# Nanobody swaps against a Salinirubellus peptidase S3 domain-containing protein

Target, the peptidase S3 domain-containing protein from Salinirubellus: MSSRALVAYERPDGRYDTHEARGELLGSRITTRTPFGGRDRPVEPVPTERGVDRAALAARVAFGRHEALVLVAPDYDTRTFVALPFGVPDAASGTGALVESHGPGDESWLRGWVGGFRGALAEASARGLDAGEASDLLRAEAAGFEREGRTVLRPGGS

Starting nanobody, numbered sequentially along its chain: QVQLVESGGGSVQAGGSLRLSCVASGDIAGIFILGWFRQAPGKEREGVAALHRIIGSTYYADSVKGRFTVSLDNAKNTVYLQMNSLKPEDTALYYCAANQRYSNDVLSPGAYDYWGQGTQVTVSA

Folding the sequences together gives this model.
């Protein structure tokens, strides 16, 4: 399945314009010379929504569709957050968290971690782990990343 | 802090069996993964068997599949390693390990923050 992301470009007033994108590791591809990721333009140049408050960005992520949120500062410094969906078995059936990664190696690791853990929870369903229990384990891991010092964004701010 | 104490090591003839125990104490409610590792003299520590405590999945190194079984008794906070059909190449110091986070790579020493002191297993030809 192709990876999808939401990319948010910060405006001078501190609000964001959101764009649909495809692919992984987009933070290193988005530069002043390649504002939409260069050749093949992985970032759609036409925004899907303009003027979104920073606090509302996490709510714009469609868990199950978007696997990342990328914030682009006016100087094109980027911050990448990997989606951690809480919905089980279907990622789209619930909300989630966005866990900041630091560089392409860390992004790859964190994406693998999310897939591995969600895969393990799917296997546990055969032994009686229900969707609520699985979701609670995912929420606990998001809190664990935050205790380790990562920035974690949540729709609705909790 | 988690403390781990292994026991059950000893000497056996090739083809024999041993059961190792590892008792966990301290901040054990948060333990997510438990693993068994072994180290022969002059060699690097290698993963033998592991389990996700809450999820219940088990994992084995190829060299021990079908011969070793890892299990957990939550009531006693004890993880076991049943070792059957032992071979001289299983001779090593066996370590119990634990971590309080999920990890994909449960047979890697790097996945574990807490370690026991080890228990010796010696298998004679």
């Amino acid at each position: 399945m192709s990876s999808r992301a939401l990319v948010a470009y910060e405006r001078p007033d501190g609000r964001y314009d959101t764009h649909e994108a495809r692919g992984e590791l987009l933070g290193s591809r988005i530069t002043t010379r390649t504002p939409f990721g260069g050749r093949d333009r992985p970032v759609e140049p036409v925004p899907t929504e303009r003027g979104v408050d920073r606090a509302a960005l996490a709510a714009r992520v469609a868990f199950g569709r978007h696997e990342a949120l990328v914030l682009v500062a006016p100087d094109y410094d980027t911050r990448t957050f990997v989606a951690l969906p809480f919905g089980v078995p279907d990622a789209a059936s619930g909300t989630g968290a966005l866990v900041e990664s630091h560089g392409p190696g860390d992004e790859s690791w964190l994406r693998g971690w999310v897939g591995g853990f969600r895969g393990a929870l799917a296997e546990a369903s055969a032994r009686g782990l229900d969707a609520g229990e699985a979701s609670d384990l995912l929420r606990a891991e998001a809190a664990g990343f935050e205790r380790e010092g990562r920035t974690v964004l949540r729709p609705g701010g909790s | 802090q988690v403390q781990l104490v292994e026991s059950g090591g000893g000497s056996v003839q090739a083809g024999g069996s041993l059961r190792l125990s590892c008792v966990a104490s301290g901040d054990i409610a948060g333990i997510f993964i438990l693993g068994w590792f072994r180290q022969a003299p002059g060699k690097e520590r290698e993963g033998v068997a592991a389990l996700h405590r809450i999820i219940g999945s088990t994992y084995y190194a190829d060299s021990v599949k079908g011969r070793f079984t890892v299990s957990l008794d939550n009531a006693k906070n004890t993880v076991y390693l049943q070792m059957n059909s032992l071979k001289p190449e299983d001779t090593a110091l066996y370590y119990c390990a634990a971590n309080q986070r999920y990890s994909n790579d449960v047979l890697s020493p790097g996945a574990y923050d807490y370690w026991g002191q080890g228990t010796q297993v010696t298998v004679s030809a």

Every structure and binding effect described here is a computational prediction, not a measurement.

## Round 1: R101Y

R101Y, in CDR3, is predicted to be damaging. The arginine forms salt bridges with the target's helical E141 and E148, and the tyrosine variant has no reliable pose. A neutral ring probably cannot replace a positive charge between these carboxylates.

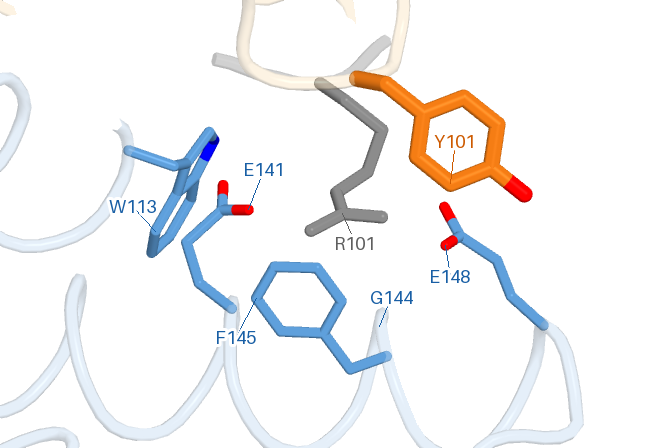
R101Y overlaid on the earlier pose near target E141 and E148, with the old side chain gray, the new one orange and target residues blue. Each close-up shows one of several predicted models, with close polar atoms joined by dashes; some don't hold up in repeat predictions, and the text doesn't count them.

## Round 2: Y102R

Predicted binding is weaker with Y102R. This CDR3 tyrosine lies against target W113, G116 and F117, hydrogen-bonding to the backbone of the last two, while its own backbone bonds to W113. Arginine leaves the pose uncertain and likely suits this aromatic patch poorly.

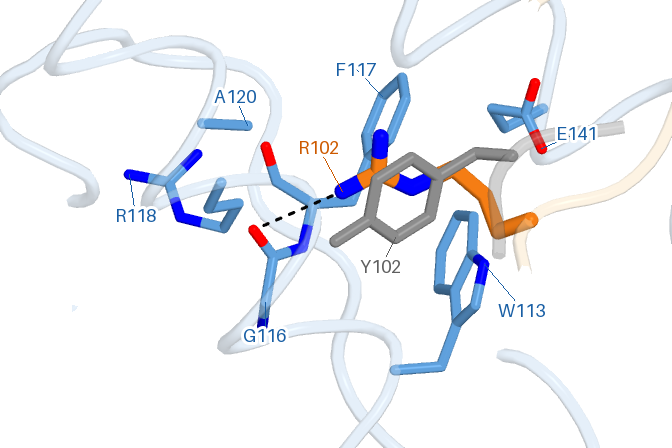
Y102R beside target W113, G116 and F117.

## Round 3: I55F

I55F, in CDR2, is computed to be unfavorable. The isoleucine nestles against target F117, A120 and L121, and its backbone hydrogen-bonds to R127. Phenylalanine is also hydrophobic but yields no dependable pose, perhaps because its rigid ring fits badly.

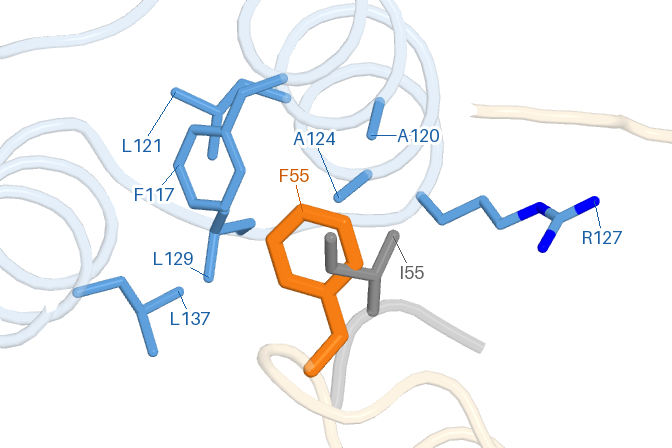
I55F among target F117, A120, L121 and R127.

## Round 4: N104W

Predicted affinity falls with N104W. The CDR3 asparagine hydrogen-bonds to the backbone of target G112, and the variant cannot be placed with confidence. Tryptophan may be too bulky to approach the helix so closely.

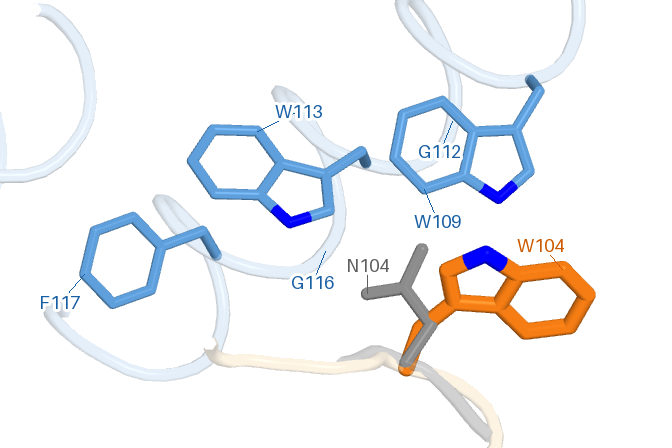
N104W overlaid on the earlier pose near target G112 and W113.

## Round 5: Y102K

Y102K is predicted to be damaging. The tyrosine's contacts with target W113, G116 and F117 give way to an unresolved pose. As with arginine, a flexible cation seems a poor substitute for a ring that both packs and hydrogen-bonds.

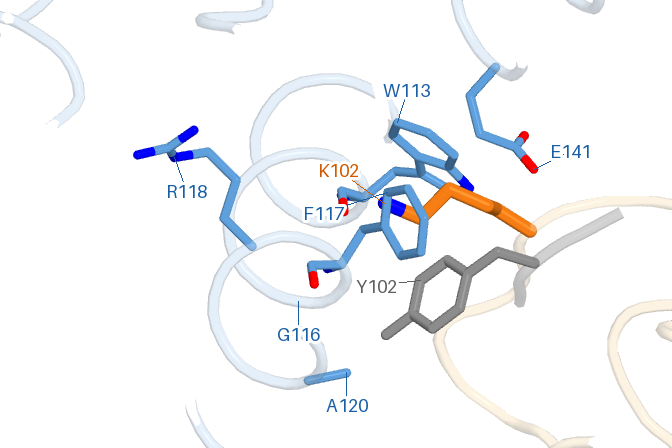
Y102K overlaid on the earlier pose near target W113, G116 and F117.

## Round 6: I55R

With I55R, predicted binding is weaker. No clear pose emerges once arginine replaces the isoleucine against target F117, A120 and L121. Placing a charge on that nonpolar surface, near the target's positive R127, is plausibly costly.

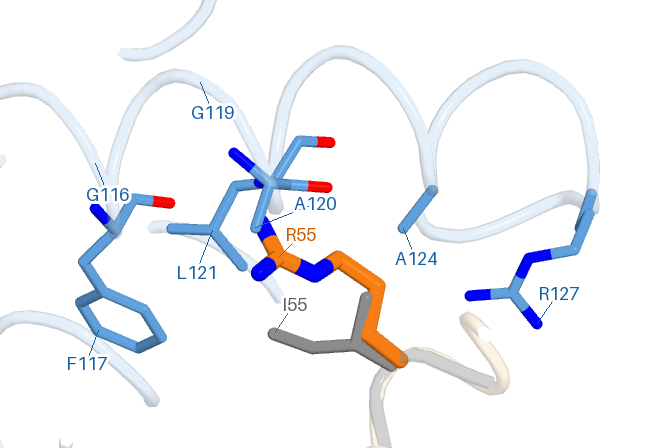
I55R overlaid on the earlier pose near target F117, L121 and R127.

## Round 7: G56E

G56E, in CDR2, is predicted to be advantageous and joins the working design. The glycine only grazes target R127, and the glutamate makes no persistent contact, so no salt bridge explains the gain. Elsewhere, binder F32 picks up packing against target L137, and binder R101 against target E141. The effect may be indirect, through the loop's shape or overall charge.

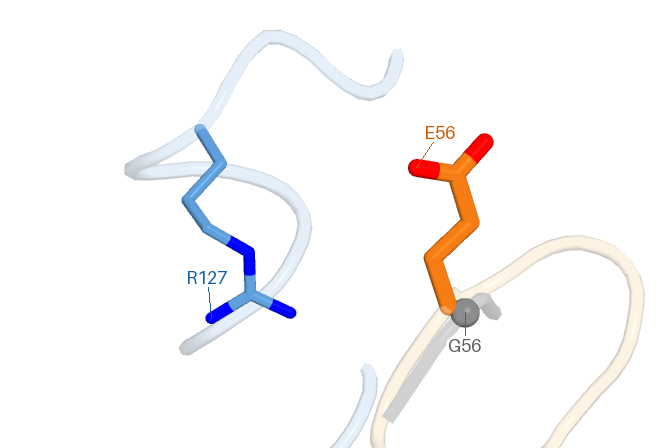
G56E near target R127.

## Round 8: I28T

Predicted affinity falls with I28T, in CDR1. The isoleucine has no lasting contact with the target, yet the threonine variant lacks a trustworthy pose. The contacts do not explain this, though the isoleucine might support its own loop.

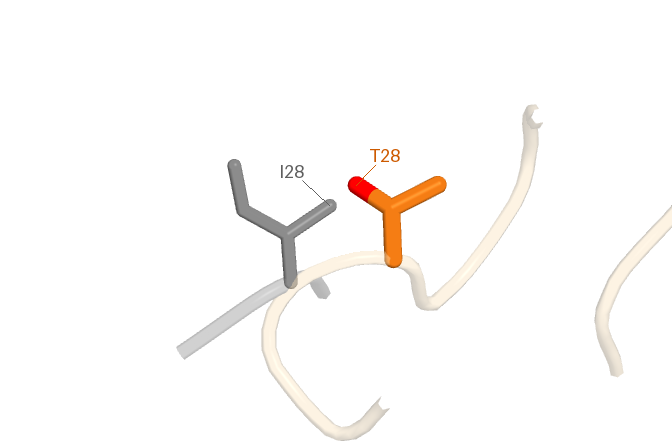
I28T, with no target residue close enough to draw.

## Round 9: N104M

N104M is computed to be strongly unfavorable. Methionine lacks the amide that hydrogen-bonds to the backbone of target G112, and the pose becomes doubtful. Since it is slimmer than tryptophan, bulk alone is unlikely to be the problem.

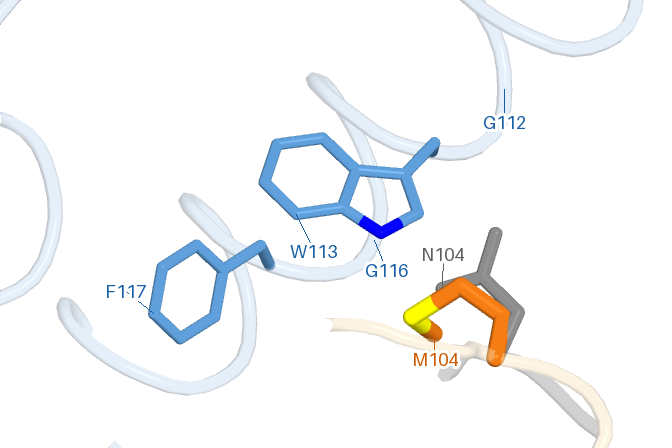
N104M overlaid on the earlier pose near target G112 and G116.

## Round 10: R101W

Predicted binding is much weaker with R101W. In the working design, the arginine rests against target E141 and G144 and pairs with the charges of E141 and E148. Tryptophan offers surface but no charge and gives no convincing pose, again suggesting that the salt bridges matter.

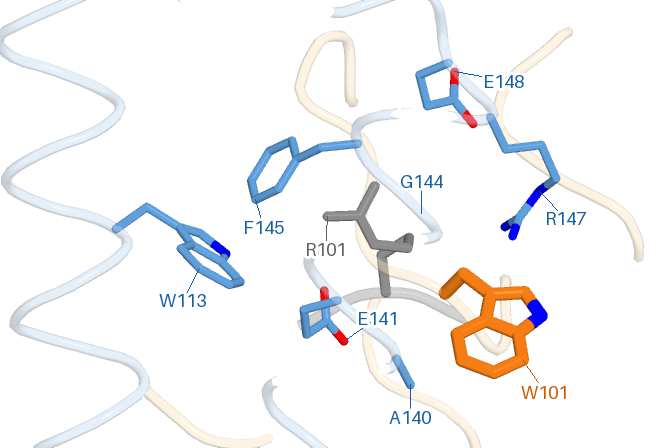
R101W beside target E141, G144 and E148.

## Round 11: I54V

I54V, in CDR2, is predicted to be tolerated, with essentially no change, and the working design keeps isoleucine. The isoleucine leans on target L137, which the shorter valine only brushes. That extra hydrophobic contact apparently contributes little.

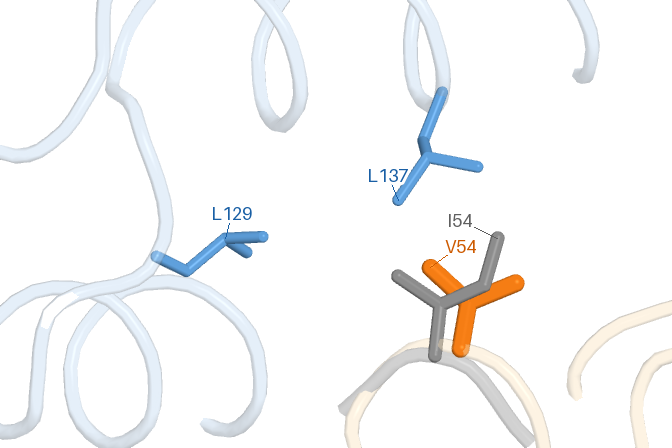
I54V near target L129 and L137.

## Round 12: F32Y

F32Y, in CDR1, is predicted to be damaging. The phenylalanine sits against target F117 and L137, while the tyrosine variant has no settled pose. The added hydroxyl may find too little room between these nonpolar side chains.

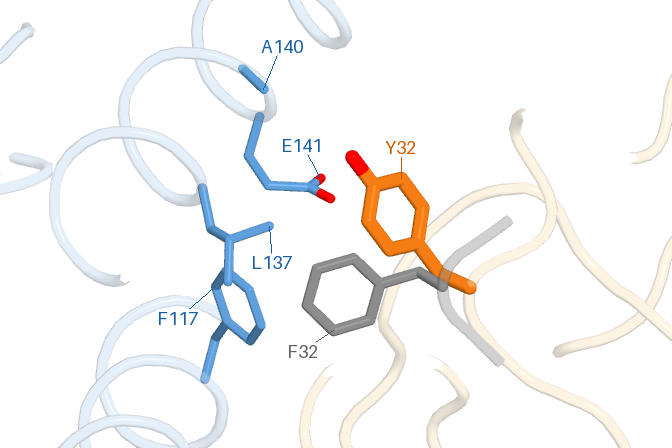
F32Y beside target F117, L137 and E141.

## Round 13: N104L

Predicted affinity falls sharply with N104L. Leucine is close to asparagine in size but cannot donate its hydrogen bond to target G112, and the pose is unreliable. With tryptophan and methionine, this points to a need for a compact polar side chain.

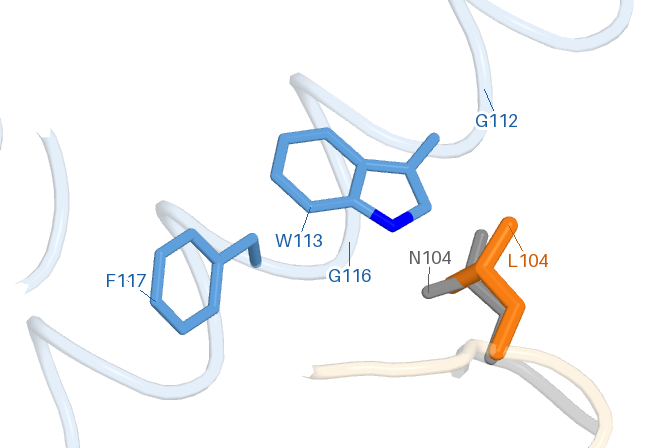
N104L near target G112, W113 and G116.

## Round 14: I55K

I55K is computed to be strongly unfavorable. The isoleucine now touches target A124 as well as F117, A120 and L121, and lysine leaves the complex poorly defined. Like arginine, it probably brings charge where the target favors hydrocarbon.

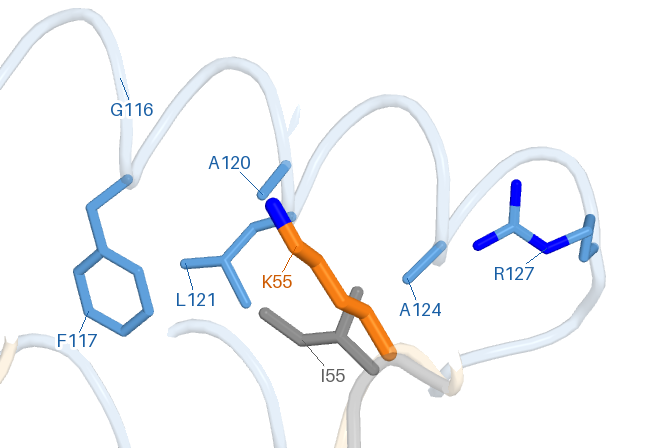
I55K overlaid on the earlier pose near target F117, A120, L121 and A124.

## Round 15: R101Y

R101Y, now on the design carrying E56, is predicted to be highly damaging. Tyrosine again removes the charge that pairs with target E141 and E148, and no credible pose results. The apparent need for that charge holds in both backgrounds.

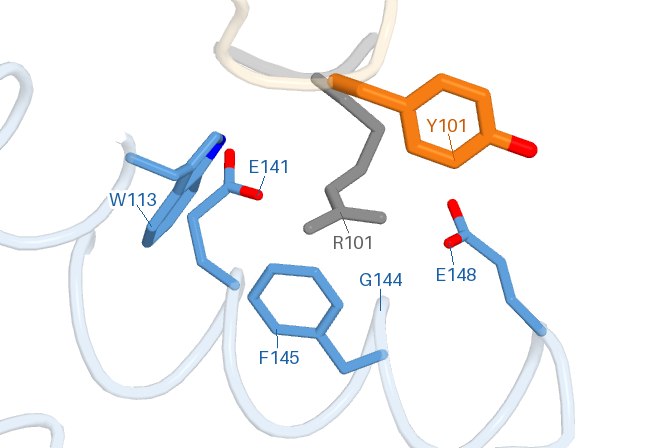
R101Y overlaid on the earlier pose near target E141, G144 and E148.

## Round 16: F32S

Predicted binding is much stronger with F32S, which enters the working design. The ring's packing against target F117 and L137 disappears, and serine only skims E141. Binder R101 also loses its packing against target E141, and binder Y102 its hydrogen bond to the target's G116 backbone. These losses do not explain the gain. One reading, consistent with F32Y, is that a large ring crowds the interface.

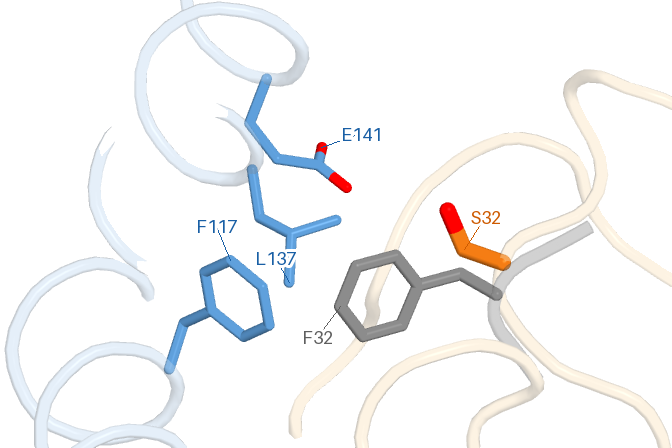
F32S near target F117, L137 and E141.

## Round 17: I55M

Predicted affinity rises sharply with I55M, and the swap is kept. With S32 in place, the isoleucine touches target A120, L121 and A124 but no longer F117. Methionine keeps those contacts and the backbone hydrogen bond to R127, and reaches F117 again.

Binder H52 also gains packing against target L137 and binder S57 a hydrogen bond to target R127, while binder Y102 loses its packing against target G116. Methionine probably fits because it is flexible, unlike phenylalanine, and uncharged, unlike arginine and lysine, although those were tried before F32S.

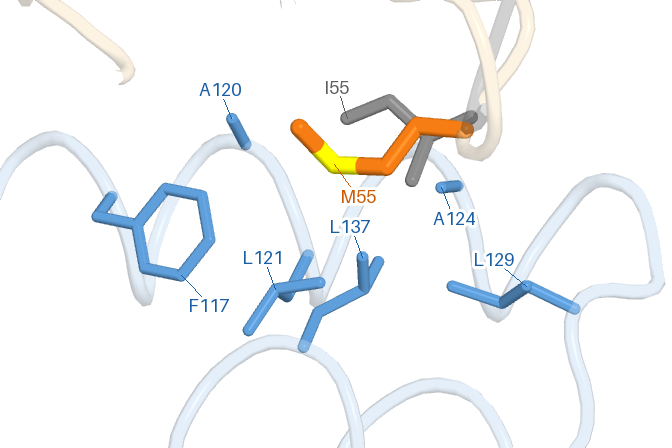
I55M among target F117, A120, L121 and A124.

## The resulting design

The best design overall carries F32S + I55M + G56E. Its modelled interface is confident, and its predicted binding is much stronger than that of the starting nanobody.

Final sequence: QVQLVESGGGSVQAGGSLRLSCVASGDIAGISILGWFRQAPGKEREGVAALHRIMESTYYADSVKGRFTVSLDNAKNTVYLQMNSLKPEDTALYYCAANQRYSNDVLSPGAYDYWGQGTQVTVSA

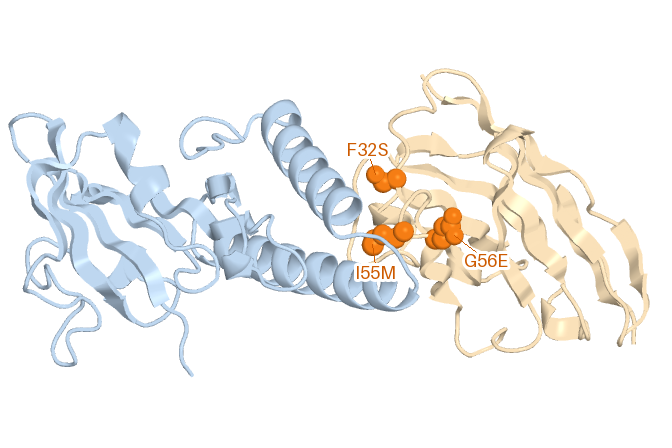
The final complex, with the target pale blue, the binder pale orange and the changed side chains as orange spheres.

## What the target wants

The predictions favor a binder that covers a mostly helical surface with CDR2 and CDR3. In CDR3, they favor arginine at 101, which pairs with target E141 and E148 and lies along G144 and F145. Tyrosine at 102 covers target W113 and F117, with its backbone bonded to W113 and E141. Asparagine at 104 hydrogen-bonds to the target's G112 backbone and rests against G116.

In CDR2, they favor a flexible, nonpolar methionine at 55, against target F117, A120, L121 and A124. Binder H52 and I54 cover target L137, with valine tolerated at 54, and binder S57 hydrogen-bonds to target R127. Serine at 32, glutamate at 56 and isoleucine at 28 are also preferred, for reasons their direct contacts do not reveal.

The predictions argue against aromatic rings at binder positions 32 and 101, positive charges at 55 and 102, phenylalanine at 55, and hydrophobic replacements at 104.